The site on the superinfection exclusion protein asks a binder to handle two kinds of chemistry at once: nonpolar side chains lie close to acidic groups that are costly to strip of water. The binder here is a 122-residue nanobody (VHH). All structures and binding effects below are computed rather than measured.

Target sequence: MKLRVWHIPQVPMKPFIVEVGSVEEGVRMMDALADYDAFQYDNNIKPDYCNANGLQMFDESLTDQDLEDMELDDRWIDWYSECQCYDDPREYLESLKEETTAA

Starting binder: QVQLQESGGGLVQAGGSLRLSCTTSGFTFRLRLMSWFRQAPGEEREFVGAINAGDGNTYYADSVKGRFTISRDNAKNTFYLQMNSLKTEDTAVYYCAASYRSIPTYGSNSNWGQGTQVTVSS

Predicted complex (target, then binder):
């Protein structure tokens, strides 16, 4: 499953896109990009920021009819876990740590 | 397909308040972002604000921060734009939009309502 991060430093604008290899890598990338906005602001590189980011996955199972029905221009959708139990990558990663700790 | 209906527009004096409503119906499964946009005559459609359906995070254009608030009522399939301290510059047709992606961009894959006119007089 292909994954990518989108990051918008000042809503609204075109997103900055970074492909990633895992959910963990995606979360670290999103945090780093958000932290870098704060760093630039604190050091007078930019006058303010209003950022947002998220993780997407490429869903090859979407049909052309699905794309029409959802008014999508490609198959990149918001990430959710394989069991569909989690739609927040941070909660998902935390659940994995709880399993490891309990063992 | 999601269907959207705006309501609550009208004429209001500068400094006043108005609350817009947007009711969603039809295919609402996996809607991820609900947004408000506005368009003044002869201008491009402008982002006003958005709410993420999952975590409830809100985003606002600088021109409306501190004056406008977005909220939602999931039981009524409705989200709201509370507009306070209105200025003549806020005069526009206001549109609600919904997206199956949470990314707050200029409507690249949004479903739009018909719009509701807001007029702010001095």
């Amino acid at each position: 499953m292909k994954l990518r991060v989108w990051h918008i430093p000042q809503v609204p604008m075109k997103p900055f896109i970074v492909e990633v290899g895992s959910v963990e890598e995606g979360v670290r990338m999103m945090d780093a990009l958000a932290d870098y906005d704060a760093f630039q602001y604190d050091n007078n590189i930019k006058p303010d920021y209003c950022n947002a980011n998220g993780l997407q996955m490429f869903d090859e199972s979407l049909t052309d009819q699905d794309l029409e029905d959802m008014e999508l221009d490609d198959r990149w959708i918001d990430w959710y876990s394989e069991c569909q139990c989690y739609d927040d990558p941070r909660e998902y990663l935390e659940s994995l740590k709880e399993e490891t700790t309990a063992a | 397909q999601v269907q959207l209906q705006e309501s609550g527009g009208g004429l209001v004096q500068a400094g006043g308040s108005l609350r817009l409503s947007c009711t969603t119906s039809g295919f609402t499964f996996r809607l991820r972002l609900m947004s408000w946009f506005r368009q003044a005559p002869g201008e491009e459609r402008e982002f006003v604000g958005a709410i993420n359906a999952g975590d409830g995070n809100t985003y606002y254009a600088d021109s409306v921060k501190g004056r406008f608030t977005i909220s939602r009522d999931n039981a009524k399939n409705t989200f709201y734009l509370q507009m306070n301290s209105l200025k003549t510059e806020d005069t526009a047709v206001y549109y609600c939009a919904a997206s199956y992606r949470s990314i707050p961009t200029y409507g690249s894959n949004s479903n739009w309502g018909q719009g509701t006119q807001v007029t702010v007089s001095s």

Numbering is sequential along each chain, with no antibody scheme. In the starting binder's CDR3, Tyr100 rests on target Met70, Arg101 pairs with target Asp73 and Asp74, and Ser102 hydrogen-bonds to target Asp78. Binder Ile103 and Pro104 cover target Trp6 and Ile8. Outside CDR3, binder Phe47 and Tyr59 meet target Val11, and binder Arg32 forms salt bridges with target Asp78 and Asp87.

Each design applies swaps to the reference, the best binder so far, and is compared with it. Swaps carry forward only when a design becomes the new reference.

Under S102G and S110T, both in CDR3, predicted affinity for the target goes down. Glycine keeps the backbone hydrogen bond to target Asp78 but lacks the hydroxyl that also engages it, a plausible cost. Position 110 loses its faint touch on target Glu71, and new packing of binder Phe27 against target Asp69 and Met70 does not compensate.

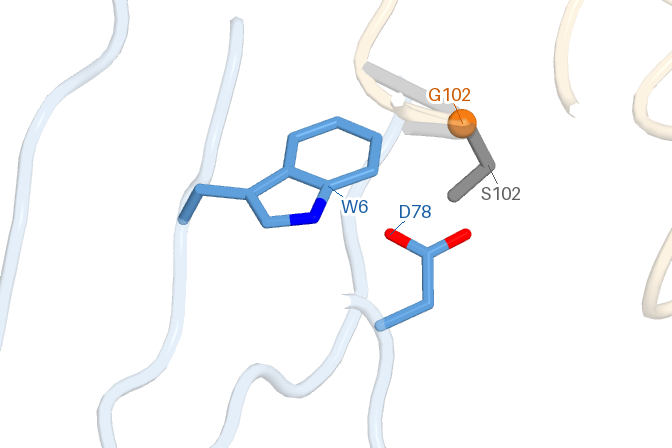
S102G beside target Trp6 and Asp78, with the old side chain gray, the new one orange and target residues blue. These views use one predicted model apiece and draw its polar contacts as dashes; only those that persist from model to model count as bonds in the text.

Where the CDR3 swaps Y100G and N111Y are made, modelled affinity falls sharply. Glycine removes the ring that lies on target Met70, while tyrosine adds bulk where asparagine only grazes target Glu71. The design has no reliable bound structure, and either swap could be responsible.

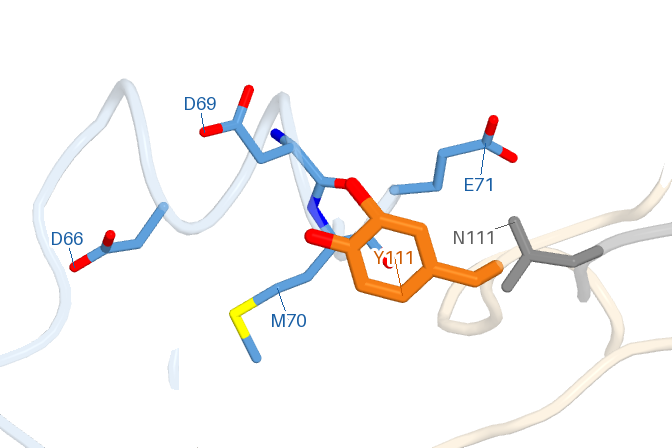
N111Y with target Asp66, Asp69, Met70 and Glu71.

According to the structural model, R32A in CDR1 with P104S in CDR3 greatly decreases binding. Alanine cannot pair with target Asp78 and Asp87, and serine puts a polar group where proline fits against target Trp6, Ile8, Val11 and Ala52. Both look costly, though this binder cannot be placed with confidence.

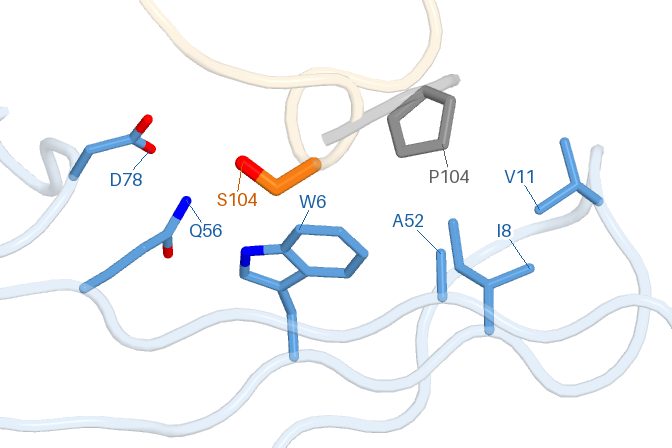
P104S laid onto the earlier design's pose, among target Trp6, Ile8, Val11 and Ala52.

Computed against the reference, S102N alone is strongly negative for binding. The backbone hydrogen bond to target Asp78 survives, but the side-chain bond goes, and binder Ile103 leaves target Ile8. Although contacts form elsewhere, the longer amide seems a poor substitute for a compact hydroxyl against this strand.

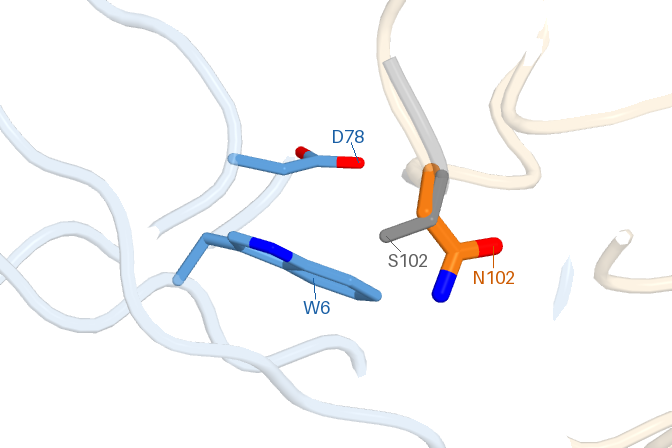
S102N next to target Trp6 and Asp78.

Y100H with I103P probably impairs binding severely. Histidine offers target Met70 a smaller, more polar ring. Proline constrains the CDR3 backbone and replaces the side chain covering target Trp6, Ile8 and Pro15. No dependable pose emerges to show which matters more.

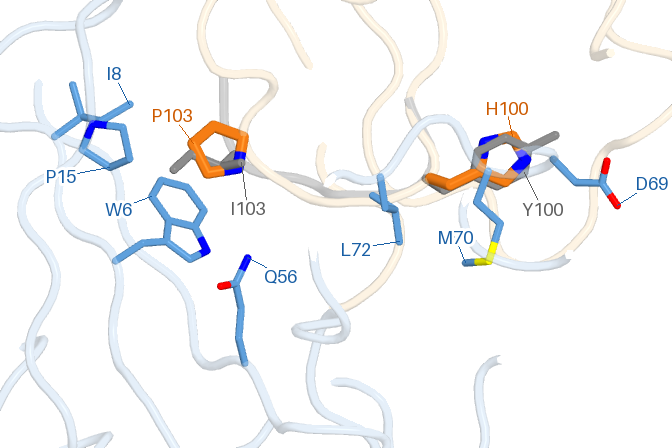
I103P and Y100H with target Trp6, Ile8, Pro15 and Met70.

S102I with N109Y, also in CDR3, greatly weakens predicted binding. Isoleucine has no hydroxyl for target Asp78, and tyrosine enlarges a residue that only skims target Glu71 and Asp73. The new contacts are uncertain, but the result is consistent with a need for serine at 102.

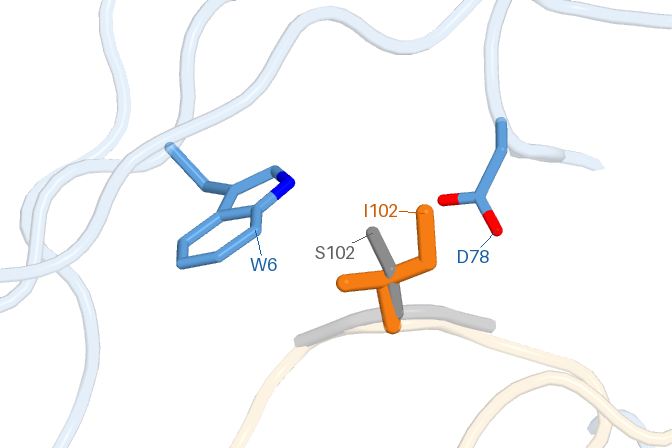
S102I beside target Trp6 and Asp78.

Under A53L in CDR2 and I103V in CDR3, computed affinity goes up, and this design becomes the reference. Valine keeps the packing on target Trp6 and Pro15 while giving up Ile8, and binder Thr105 gains a hydrogen bond to the backbone of target Met13. The shorter side chain may let the loop settle better. Position 53 has no lasting target contact before or after, although an indirect contribution remains possible.

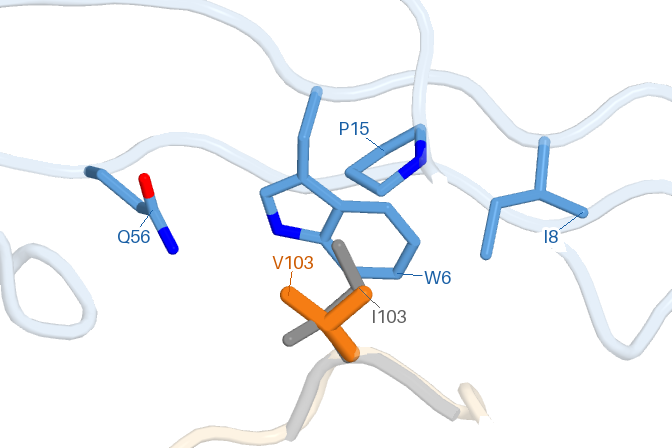
I103V among target Trp6, Ile8, Pro15 and Gln56.

Where Y100K and S108Y are made in CDR3, expected affinity slips. Lysine still lies on target Met70, and position 108 trades a brush with target Glu71 for packing on Pro15. However, binder Val103 loses target Pro15, binder Arg32 loses target Asp87, and the Thr105 hydrogen bond disappears. The new tyrosine may be displacing useful contacts.

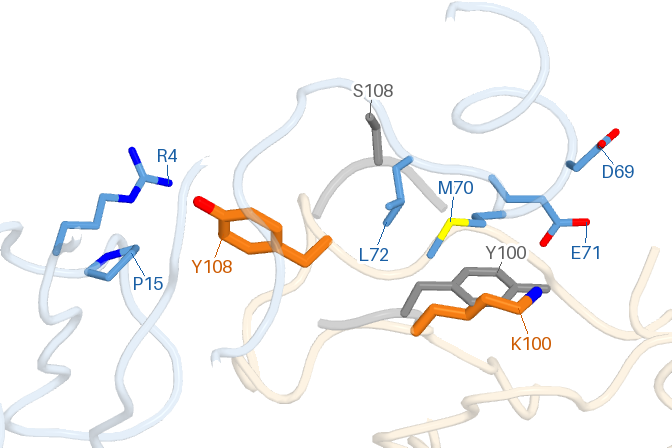
Y100K and S108Y with target Pro15, Met70 and Glu71.

According to the structural model, T105A leaves binding essentially unaffected, so the reference keeps threonine. Alanine drops the hydrogen bond to the backbone of target Met13, and its CDR3 neighbour Tyr106 comes off target Pro12. These contacts apparently add little on balance.

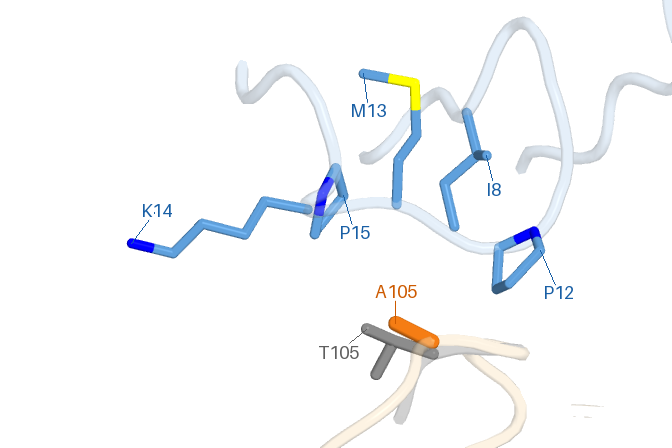
T105A near target Pro12, Met13 and Pro15.

Computed against the reference, R101I is positive for binding and is carried forward. Arginine makes salt bridges with target Asp73 and Asp74 and hydrogen bonds to the backbone of Asp74 and Trp76. Isoleucine keeps only the packing on target Leu72, and the binder's Thr105 hydrogen bond is lost too, so the contacts alone do not explain the gain. Perhaps arginine's polar bonds fail to repay the cost of desolvating and immobilising it.

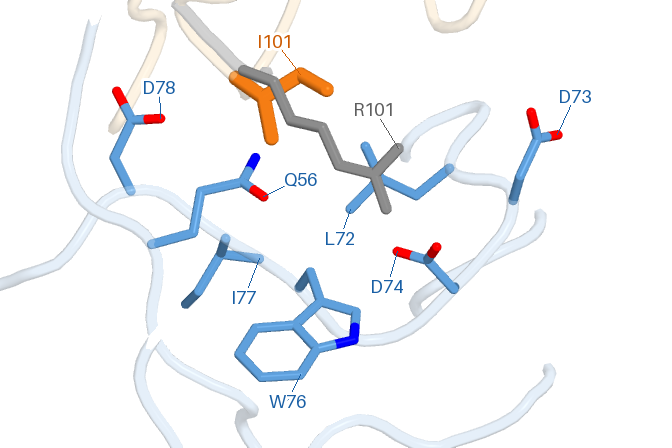
R101I with target Leu72, Asp73, Asp74 and Trp76.

Y59E in CDR2 with P104W in CDR3 probably impairs binding by a wide margin. Tyrosine's packing on target Val11 and Ala52 gives way to a glutamate that scarcely reaches target Cys50 and Asn51. Tryptophan makes only glancing contact where proline sits against target Trp6, Ile8 and Val11. Both swaps appear to loosen the hold on this nonpolar patch.

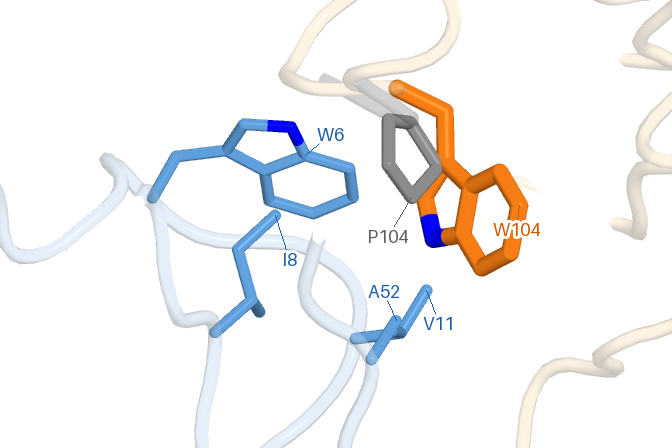
P104W among target Trp6, Ile8, Val11 and Ala52.

I101L with P104W markedly weakens modelled binding. Leucine retains target Leu72 and adds Ile77, while tryptophan lies against target Ile8, Val11 and Pro12 but misses Trp6. Losing the compact, rigid proline is the likelier cause, though neither swap is tested alone.

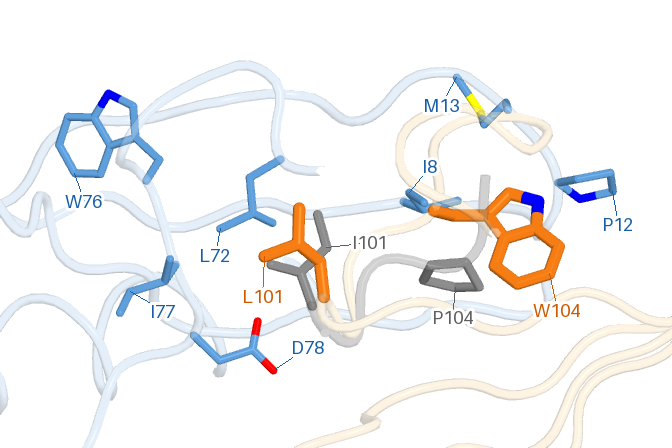
P104W and I101L with target Ile8, Pro12, Leu72 and Ile77.

Under the CDR3 swaps Y106M and S110Y, predicted affinity goes up, and both enter the reference. Methionine stays on target Pro12, without tyrosine's hydrogen bond to that backbone or its packing on target Met13. Tyr110, like serine, only grazes target Glu71. Elsewhere, binder Gln1 and Asn111 gain packing on target Asp69 and Glu71, respectively, so the benefit may come from a small repositioning.

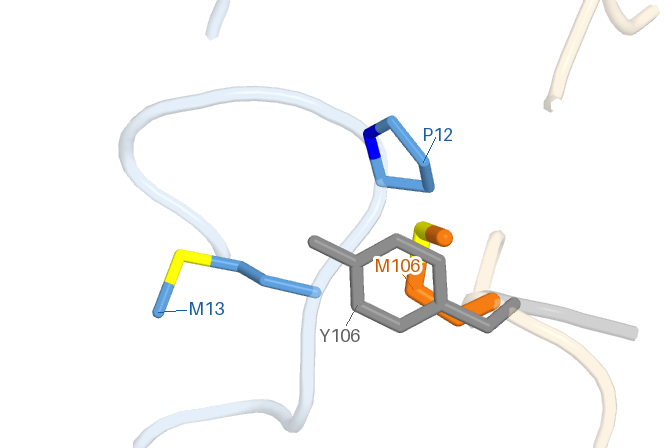
Y106M beside target Pro12 and Met13.

Where I101Y and V103I are made, computed affinity drops steeply. Tyrosine keeps target Leu72, exchanges Ile77 for Asp73, and hydrogen-bonds to the backbone of Asp73 and Asp74. Meanwhile, binder Asn109 loses its packing on target Leu72 and its bond to the Asp73 backbone. Ile103 meets target Trp6 and Pro15 just as valine does. Extra bulk at either position may crowd CDR3.

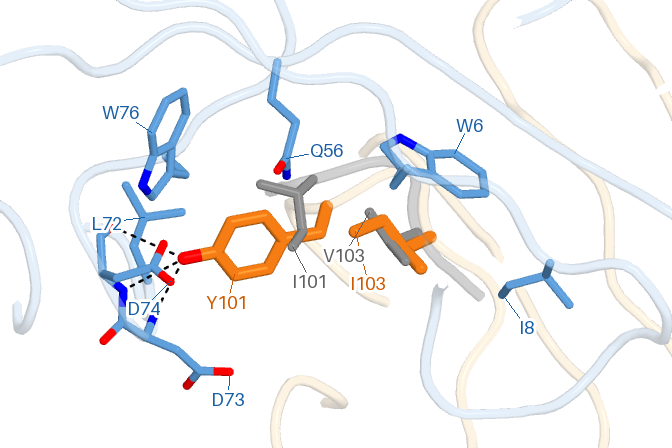
I101Y and V103I with target Trp6, Ile8, Leu72, Asp73 and Asp74.

According to the structural model, Y59H with Y110A greatly decreases binding. Histidine still meets target Val11 and Ala52, and alanine still skims target Glu71, so the local contacts explain little. Binder Gln1 parts from target Asp69 and binder Asn109 from target Leu72 and Asp73, which suggests a wider shift.

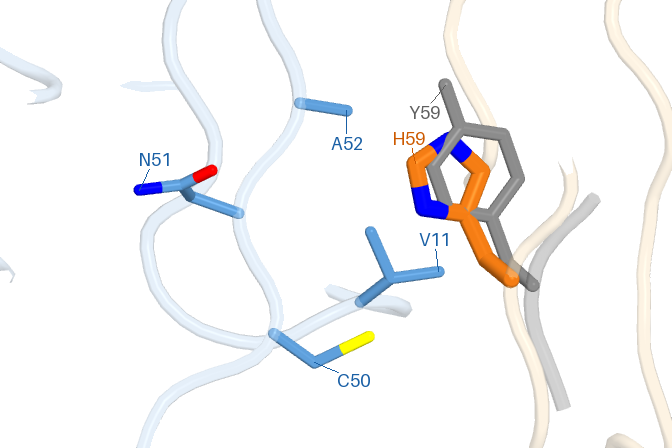
Y59H near target Val11, Cys50, Asn51 and Ala52.

Computed against the reference, S102I with M106L is strongly negative for binding. Leucine preserves methionine's contact with target Pro12. Isoleucine presses against target Trp6 and Asp78 and keeps the backbone hydrogen bond, but loses serine's side-chain bond. Covering a carboxylate without offering it a partner is a likely penalty.

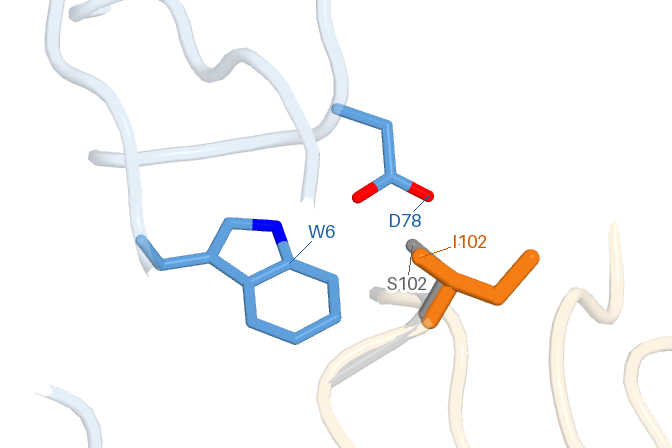
S102I with target Trp6 and Asp78.

The best design overall carries A53L, R101I, I103V, Y106M and S110Y. Its predicted binding is far better than the starting binder's, and its interface is modelled with confidence.

Final binder: QVQLQESGGGLVQAGGSLRLSCTTSGFTFRLRLMSWFRQAPGEEREFVGAINLGDGNTYYADSVKGRFTISRDNAKNTFYLQMNSLKTEDTAVYYCAASYISVPTMGSNYNWGQGTQVTVSS

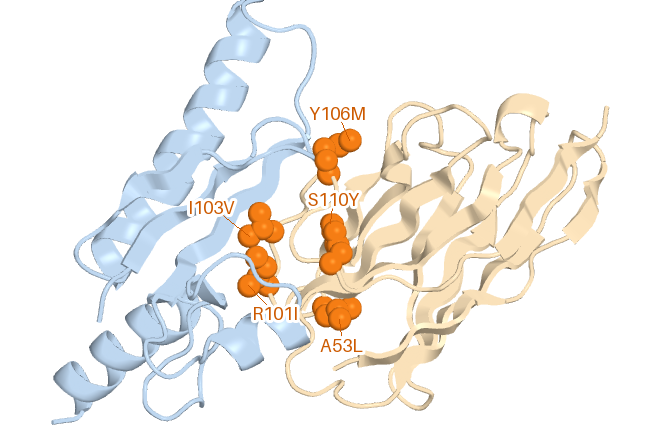
The whole final complex, with the target pale blue, the binder pale orange and side chains that differ from the start as orange spheres.

For this target, the predictions favor a compact, largely nonpolar CDR3 stretch around a small polar anchor. The anchor is binder Ser102, bonded to target Asp78 through backbone and hydroxyl. Beside it, the preferred design places Tyr100 on target Met70, Ile101 on target Leu72 and Ile77, Val103 on target Trp6 and Pro15, and Pro104 on target Trp6, Ile8 and Val11. It also keeps aromatic Tyr59 against target Val11 and Ala52, positive Arg32 by target Asp78 and Asp87, and the binder's Met106 and Tyr110 together. Of these preferences, only those at 101 and 102 rest on single swaps.

The predictions disfavor replacing binder Ser102, as well as the tested combinations that remove Arg32, Tyr59, Tyr100 or Pro104 or enlarge 101 and 103 together. Nearby target acids do not always call for a positive charge: at binder position 101, aliphatic isoleucine is predicted to bind better than a salt-bridged arginine.